# Mutating a minibinder against the aspartate carbamoyltransferase regulatory chain

The target is the regulatory chain of aspartate carbamoyltransferase.

Target sequence: MEQSELMVRRIKEGTVIDHIDEGKGIQVLNALRIDGSDGSLITIALNVPSGKFKKKDIIKVENKFLKDDDTNKLAVIAPKATINMIKDYKLVEKRRVSLPNEIDRIFRCSNPDCVTNSTEHIESIMDVIDKEGRVLKCRYCSRVLDVNQLKYN

Starting minibinder: SLEFDDDDVMEELYKILEENPDISIEELGLKLFNRLAKKYGIKATEEEKKDYAIDVLAQVFDIKITLGLVDSPQMEKVFQRIMKFLEELAKQQ

The predicted pose of the binder on its target:
Amino acid sequence: MEQSELMVRRIKEGTVIDHIDEGKGIQVLNALRIDGSDGSLITIALNVPSGKFKKKDIIKVENKFLKDDDTNKLAVIAPKATINMIKDYKLVEKRRVSLPNEIDRIFRCSNPDCVTNSTEHIESIMDVIDKEGRVLKCRYCSRVLDVNQLKYN
Amino acid sequence: SLEFDDDDVMEELYKILEENPDISIEELGLKLFNRLAKKYGIKATEEEKKDYAIDVLAQVFDIKITLGLVDSPQMEKVFQRIMKFLEELAKQQ
Repeated sequence: MEQSELMVRRIKEGTVIDHIDEGKGIQVLNALRIDGSDGSLITIALNVPSGKFKKKDIIKVENKFLKDDDTNKLAVIAPKATINMIKDYKLVEKRRVSLPNEIDRIFRCSNPDCVTNSTEHIESIMDVIDKEGRVLKCRYCSRVLDVNQLKYN
Repeated sequence: SLEFDDDDVMEELYKILEENPDISIEELGLKLFNRLAKKYGIKATEEEKKDYAIDVLAQVFDIKITLGLVDSPQMEKVFQRIMKFLEELAKQQ
């Protein structure tokens, strides 16, 4: 079976994450905890052509759709990605990821002294202060972070 | 980059391939762009047409990746030729 056959195989129902920046595909899988343990068929293609002088990574997951927390994680990791929802062999929704104005719970503040990293059970809140520069600020300790400094809860 | 409605792209693609089954991928991209540009009222310089032709071929590739190939060995061959063309462009830079 050629790699291209898997890449273009029709799916009846599920999600295609396209336009993942080259080299980010594995990171997306890990962040979304997509590992096939639920029996879902997963296809990942790395370094696929993406127009003039560009490459991308692609993930297909059969019988699974992304939740809001998943799309927020995706927007942080792969800002140019598109989410393609397939039902009955048809594209029913296509959208670009975008950062919301705030992201709660899914990321941990990098400041070990932040109250959200204590035993007080205070959920993290990251304010997105520059969507294009991908800069966040912790609401509680005011530490300014870029997306590469984020850790998951 | 330039993006047309997916259904319009595929409709024109099928028309061009029916008329010119042996068309080169470079010529396919240019002809596809020219037909879509006429439909949408887009004007472009000769230099812009070359870049836009590549964008439209990339859009065909994206559509096939997302939806898959449904019906013919001819379309599978066209997809493979588009992929190879884009790969060769990536190697040149």

Every structure and every change in binding described here is a computed prediction, not a measurement.

## The loop around target Lys52

Binder Ile54, in helix 3, rests against target Lys52. Does I54W make a better, worse or equivalent binder? A worse one, by prediction. Tryptophan keeps the Lys52 contact, and binder Ile65 picks up target Val8. The contacts don't explain the drop, though the large ring may fit less comfortably here.

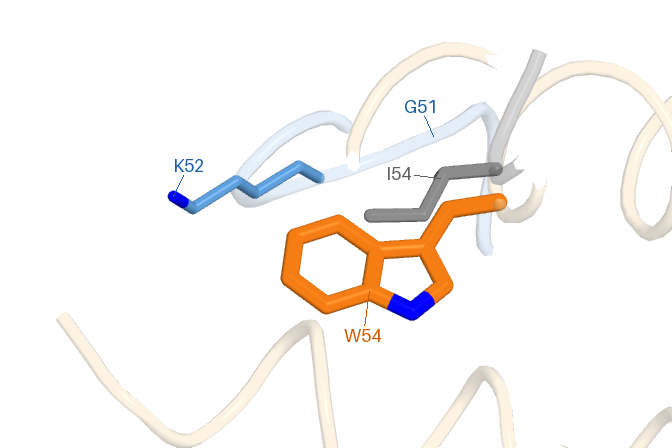
I54W beside target Gly51 and Lys52, with the old side chain in gray, the new one in orange and target residues in blue. Here and below, any dashes link polar atoms that lie close in one sampled model; the text follows the consensus of the predictions, so the two can differ.

In binder helix 4, Leu86 lies against target Pro49 and Gln92 grazes target Phe53. Is L86Y/Q92V positive, negative or null for affinity? Strongly negative, the prediction says. The binder no longer settles into a reliable position. Tyrosine may be too bulky beside Pro49, but either mutation could be responsible.

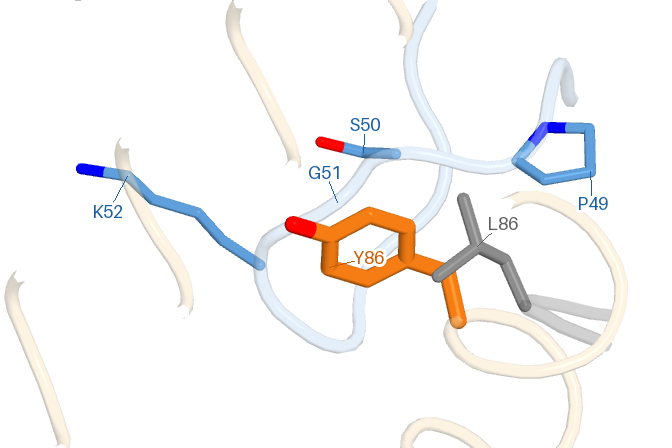
L86Y with target Pro49, Ser50, Gly51 and Lys52.

## The target's strands and the edge of its loop

Binder Thr66, in helix 3, sits against Asn84 on a target strand. Can you order T66I without worrying about losing binding? Yes, binding is predicted to improve. Isoleucine keeps the Asn84 contact. Farther away, binder Leu89 gains a backbone hydrogen bond with target Phe53 and binder Ala90 meets target Pro49, while binder Glu3 loses its salt bridge to target Arg96.

Isoleucine branches at the same carbon as threonine but is larger and has no hydroxyl, which plausibly suits a spot near target Val16, Ile86 and Leu91. The T66I design becomes the parent.

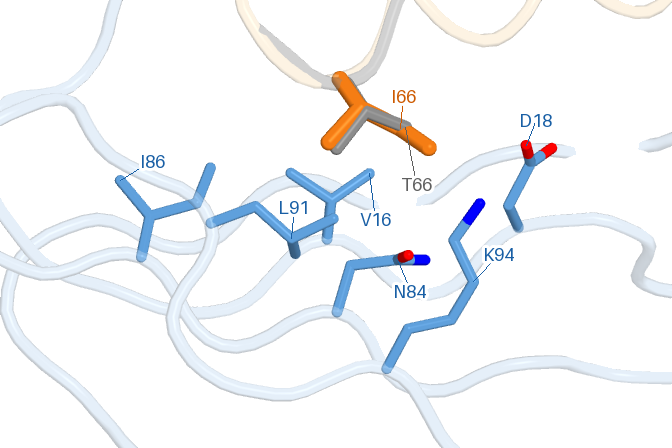
T66I among target Val16, Asp18, Asn84, Ile86, Leu91 and Lys94.

The ring of binder Phe61, also in helix 3, touches target Met7 and Pro49. What does F61K do to the interaction? It loosens it drastically in the model, leaving no trustworthy arrangement of the complex. The likely reason is that a flexible, charged lysine cannot replace a broad hydrophobic ring between these nonpolar side chains.

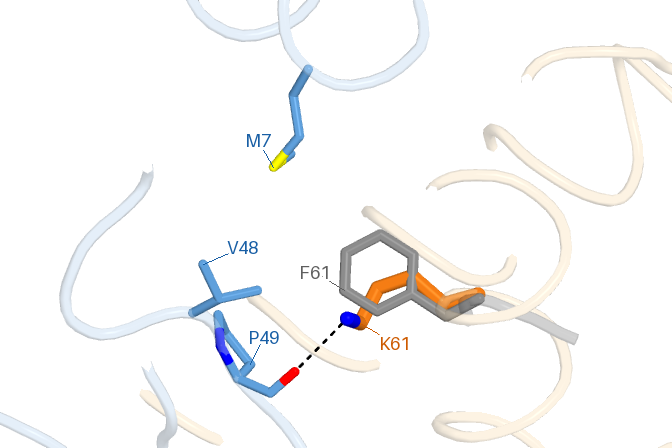
F61K with target Met7, Val48 and Pro49.

Binder Asp62 forms a salt bridge with target Lys56 and a hydrogen bond with His19, but lies near the like charge of target Asp18. Binder Gln92 rests on target Phe53. Does D62S/Q92W bind less well than the parent? No, it is predicted to bind about as well.

Ser62 hydrogen-bonds to Lys56, and Trp92 stays on Phe53. Binder Glu3 takes over the bond to His19, along with the awkward proximity to Asp18. Losing a salt bridge and relieving repulsion at position 62 may roughly cancel. The parent stays.

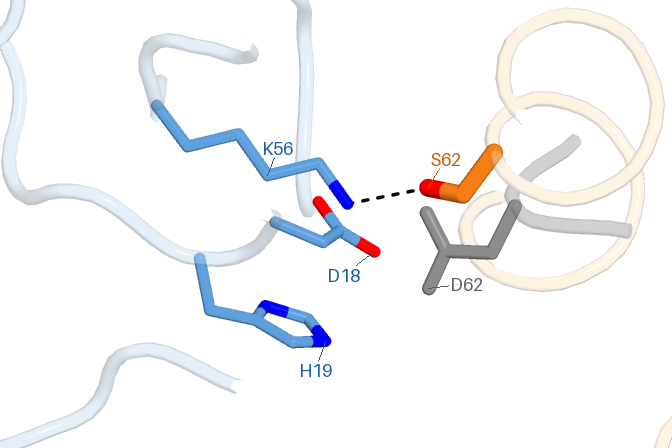
D62S with target Asp18, His19 and Lys56.

Binder Leu86 touches target Pro49, and Ala90, a turn along helix 4, touches target Pro49 and Lys55. Does L86Y/A90R reduce affinity? Yes, the predicted reduction is large. Tyr86 lies against target Gly51 and Lys52 instead of Pro49, and Arg90 keeps Pro49 but loses Lys55.

Arginine may be unwelcome on this lysine-rich stretch. L86Y has also now appeared in two very poor variants, which makes it a suspect, although neither round isolates it.

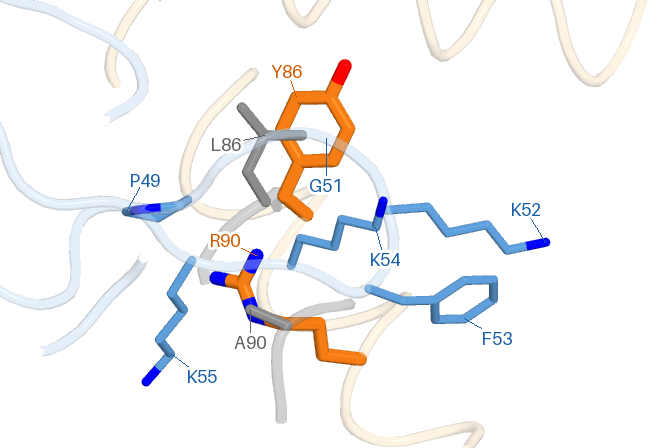
L86Y/A90R with target Pro49, Gly51, Lys52, Phe53, Lys54 and Lys55.

Binder Ile66 contacts target Asn84, while binder Phe79, in helix 4, has no lasting contact with the target in this parent. Is I66L/F79I better, worse or equivalent? Much worse, as modelled. Leu66 keeps Asn84 and adds target Val16, and Ile79 stays clear of the target. Binder Lys64 loses target Val8, and binder Ala90 loses Pro49.

Those changes hardly account for so large a drop. Leucine's branching may fit poorly, or Phe79 may support the binder's own fold.

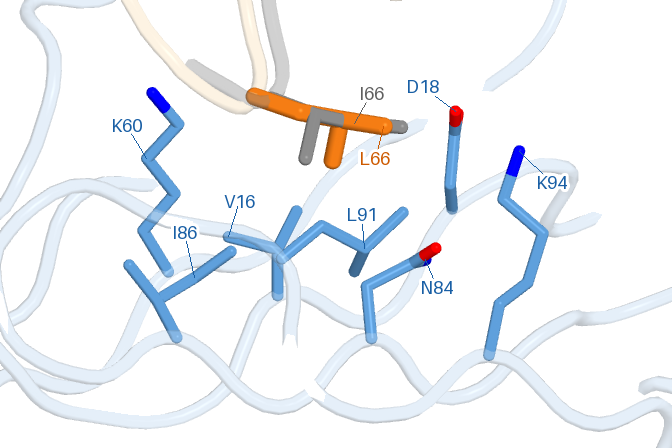
I66L among target Val16, Asp18, Lys60, Asn84, Ile86, Leu91 and Lys94.

## The target surface along binder helix 3

Binder Phe61 meets target Met7 and Pro49, and binder Leu67 meets target Lys90 and Leu91. How does F61L/L67F rate for affinity? Negative, most likely, going by the prediction. Leu61 only brushes Pro49. Phe67 contacts target Arg9, Ile86 and Leu91 and makes backbone hydrogen bonds with Arg10 and Ile11.

The binder as a whole moves, and its Asp62 and Ile66 lose target His19 and Asn84, respectively. The new contacts apparently don't repay what is given up, though the mutations cannot be judged separately.

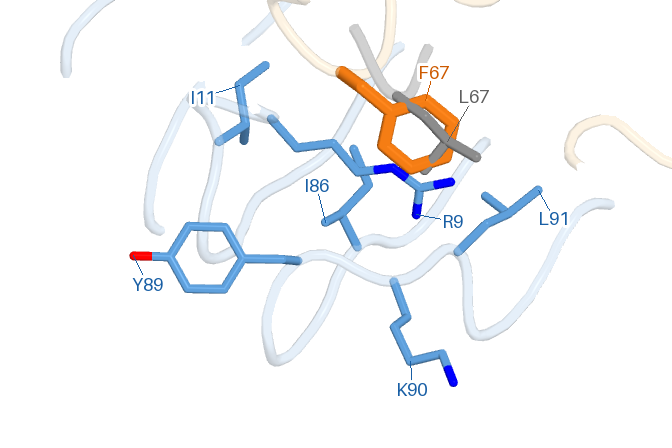
L67F with target Arg9, Ile11, Ile86, Tyr89, Lys90 and Leu91.

Binder Ile65 nestles against target Ile58, and its backbone hydrogen-bonds to target Lys60. Is I65D safe to order? No, binding is expected to fall steeply, and the model finds no dependable placement for the binder. Aspartate probably pays heavily for shedding water against a hydrophobic patch.

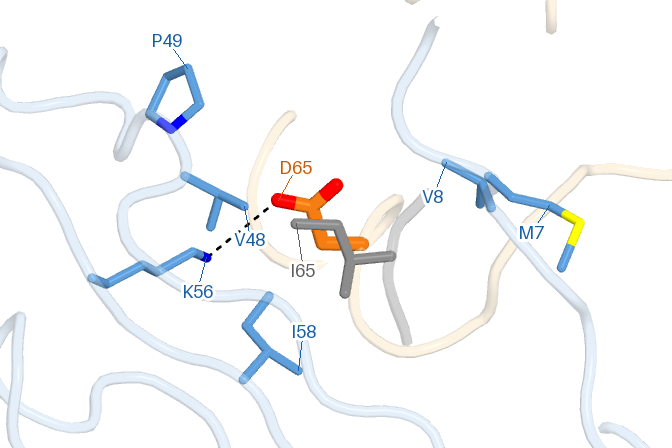
I65D with target Met7, Val8, Val48, Pro49, Lys56 and Ile58.

Binder Asp51 forms a salt bridge with target Lys52. What does D51E do to the interaction? Nothing notable: predicted binding holds. Glutamate makes the same salt bridge, presumably because the flexible lysine accommodates the extra carbon. The parent keeps aspartate.

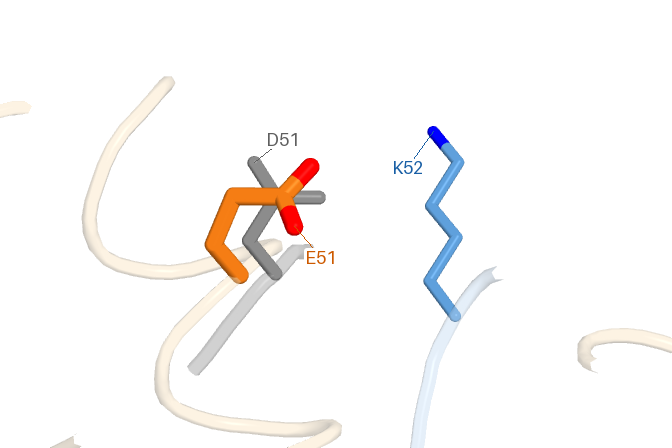
D51E with target Lys52.

## Around target Pro49

The methyl group of binder Ala90 sits against target Pro49 and Lys55. Does A90G bind less well than the parent? Yes, it is predicted to be weaker. Glycine makes no consistent contact, and binder Leu89 loses its backbone hydrogen bond with target Phe53. Removing the methyl probably costs packing, and glycine may also fray the end of helix 4.

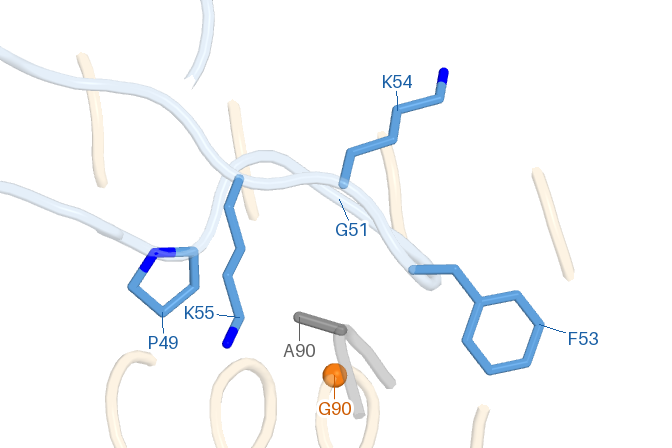
A90G with target Pro49, Gly51, Phe53, Lys54 and Lys55.

Binder Phe61 covers target Met7 and Pro49, while binder Leu89 makes that backbone bond with target Phe53. Does F61D/L89H lower affinity? Yes, sharply, in the prediction. Asp61 scarcely reaches Pro49, His89 holds no contact, and binder Leu86 also leaves Pro49. L89H may contribute, but every variant lacking Phe61 has fared worse, which points to a need for the ring.

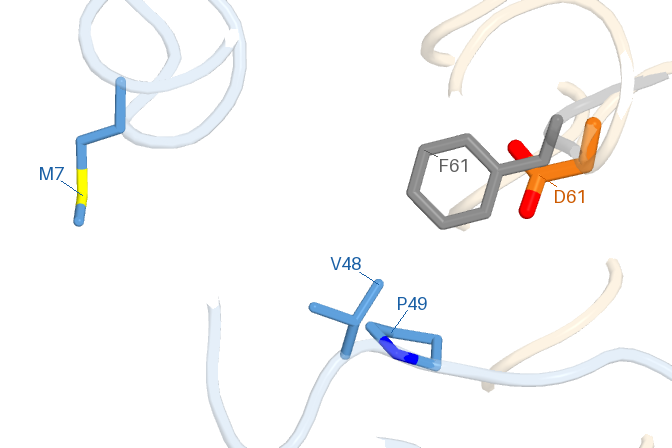
F61D with target Met7, Val48 and Pro49.

Binder Ala58, in helix 3, makes only glancing contact with target Ser50. Is A58F a better, worse or equivalent binder? Equivalent, by prediction. The ring spreads over target Pro49, Ser50 and Gly51. However, binder Ile54 loses Gly51, binder Leu86 loses Pro49, and binder Glu3 loses its salt bridge to target Lys94. Phenylalanine seems to take over surface its neighbours already covered, and it is not kept.

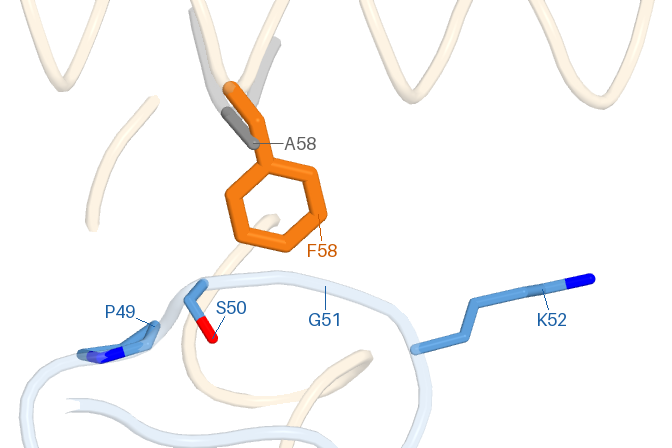
A58F with target Pro49, Ser50, Gly51 and Lys52.

## The polar patch at target His19 and Lys56

Binder Asp62 pairs with target Lys56 and His19, close to target Asp18. Is D62Y positive, negative or null? The predicted effect is strongly negative, with no convincing bound structure. Since serine was tolerated here alongside Q92W, tyrosine's bulk is a likelier cause than the missing charge.

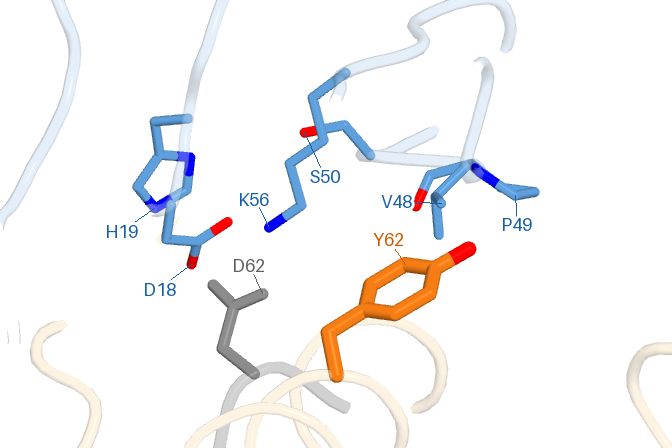
D62Y with target Asp18, His19, Val48, Pro49, Ser50 and Lys56.

Can you order D62S alone, replacing that same partner of target Lys56 and His19, without losing binding? Yes, predicted binding holds steady. Serine again hydrogen-bonds to Lys56, and binder Glu3 again picks up His19. A small polar residue seems sufficient, and the matching outcomes suggest that Q92W added little earlier. The parent keeps Asp62.

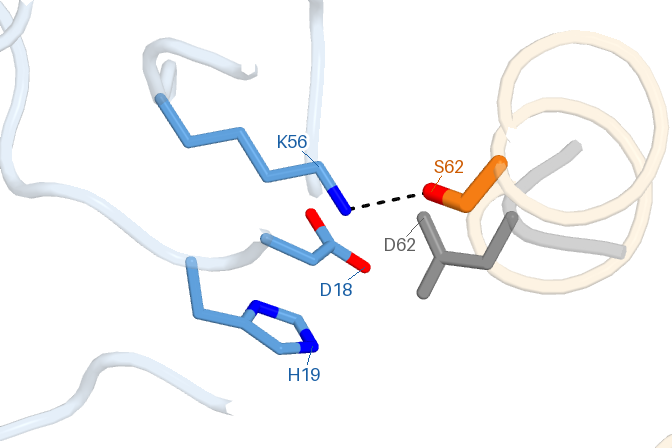
D62S on its own, with target Asp18, His19 and Lys56.

## The flanks at target Leu91, Val8 and Phe53

Binder Leu67, at the end of helix 3, leans on target Lys90 and Leu91. What does L67Q do to the interaction? Very little, as computed. Glutamine keeps Leu91 and lets go of Lys90. The position is probably exposed enough to accept a polar side chain of similar size. Leucine stays.

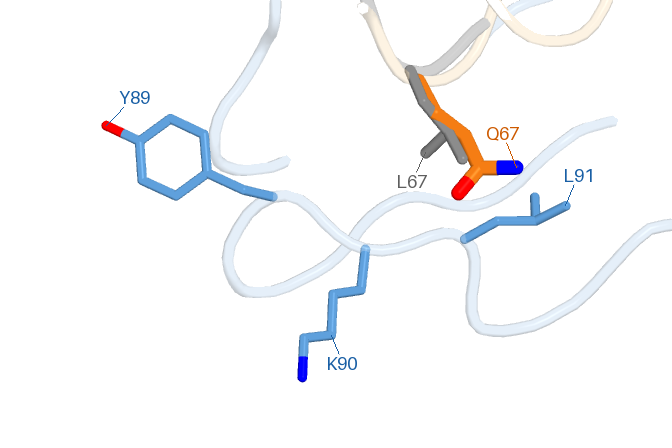
L67Q with target Tyr89, Lys90 and Leu91.

Binder Lys64 touches target Val8, and binder Ala90 touches target Pro49 and Lys55. Does K64M/A90I bind less well than the parent? No, it is predicted to bind far better. Ile90 keeps both contacts and adds target Phe53, while Met64 only skims Val8.

Elsewhere, binder Ile66 gains target Val16, Val70 gains target Val8, and Phe79 gains target Met7. Binder Phe61 loses Met7, and binder Leu89 and Gln92 lose their backbone bond and contact with Phe53, respectively.

Fuller hydrophobic packing at position 90 would fit with the loss seen for glycine. Removing the charge at position 64 could matter too, so neither mutation gets sole credit. Both are kept.

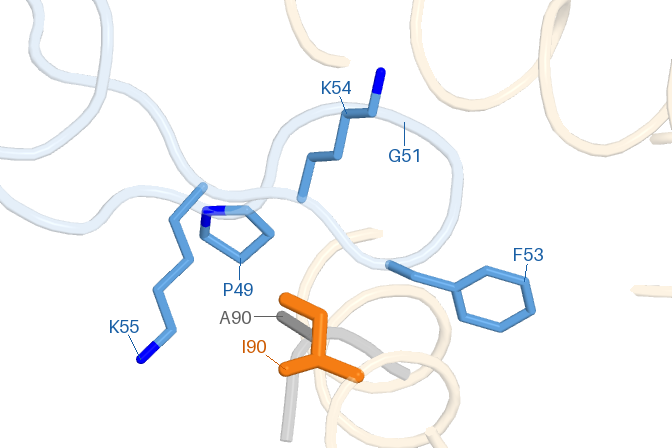
A90I with target Pro49, Gly51, Phe53, Lys54 and Lys55.

## What this target wants

The best design carries K64M/T66I/A90I. It is predicted to bind far better than the starting design, with a confidently modelled interface.

Final sequence: SLEFDDDDVMEELYKILEENPDISIEELGLKLFNRLAKKYGIKATEEEKKDYAIDVLAQVFDIMIILGLVDSPQMEKVFQRIMKFLEELIKQQ

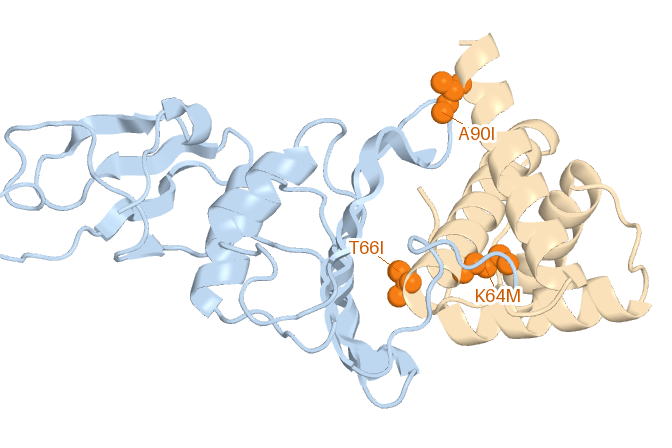
The final complex, with the target in pale blue, the binder in pale orange and side chains that differ from the start as orange spheres.

The predictions favor a hydrophobic center on binder helix 3: an aromatic Phe61 against target Val48 and Pro49, Ile65 against target Met7 and Ile58, and Ile66 against target Val16 and Asn84. On helix 4, they favor keeping Phe79 and Leu86 and placing isoleucine at 90, against target Pro49, Phe53 and Lys55, together with methionine at 64. The evidence for those last four residues comes from paired mutations.

Other binder positions look more forgiving. Position 62 accepts a small polar partner for target Lys56, position 51 takes either acid, 58 tolerates phenylalanine and 67 tolerates glutamine, all without predicted gain.

The predictions argue against charge at binder positions 61 and 65, large rings at 54 and 62, and glycine at 90. Less certainly, they also disfavor tyrosine at 86, arginine at 90 and leucine at 61 or 66.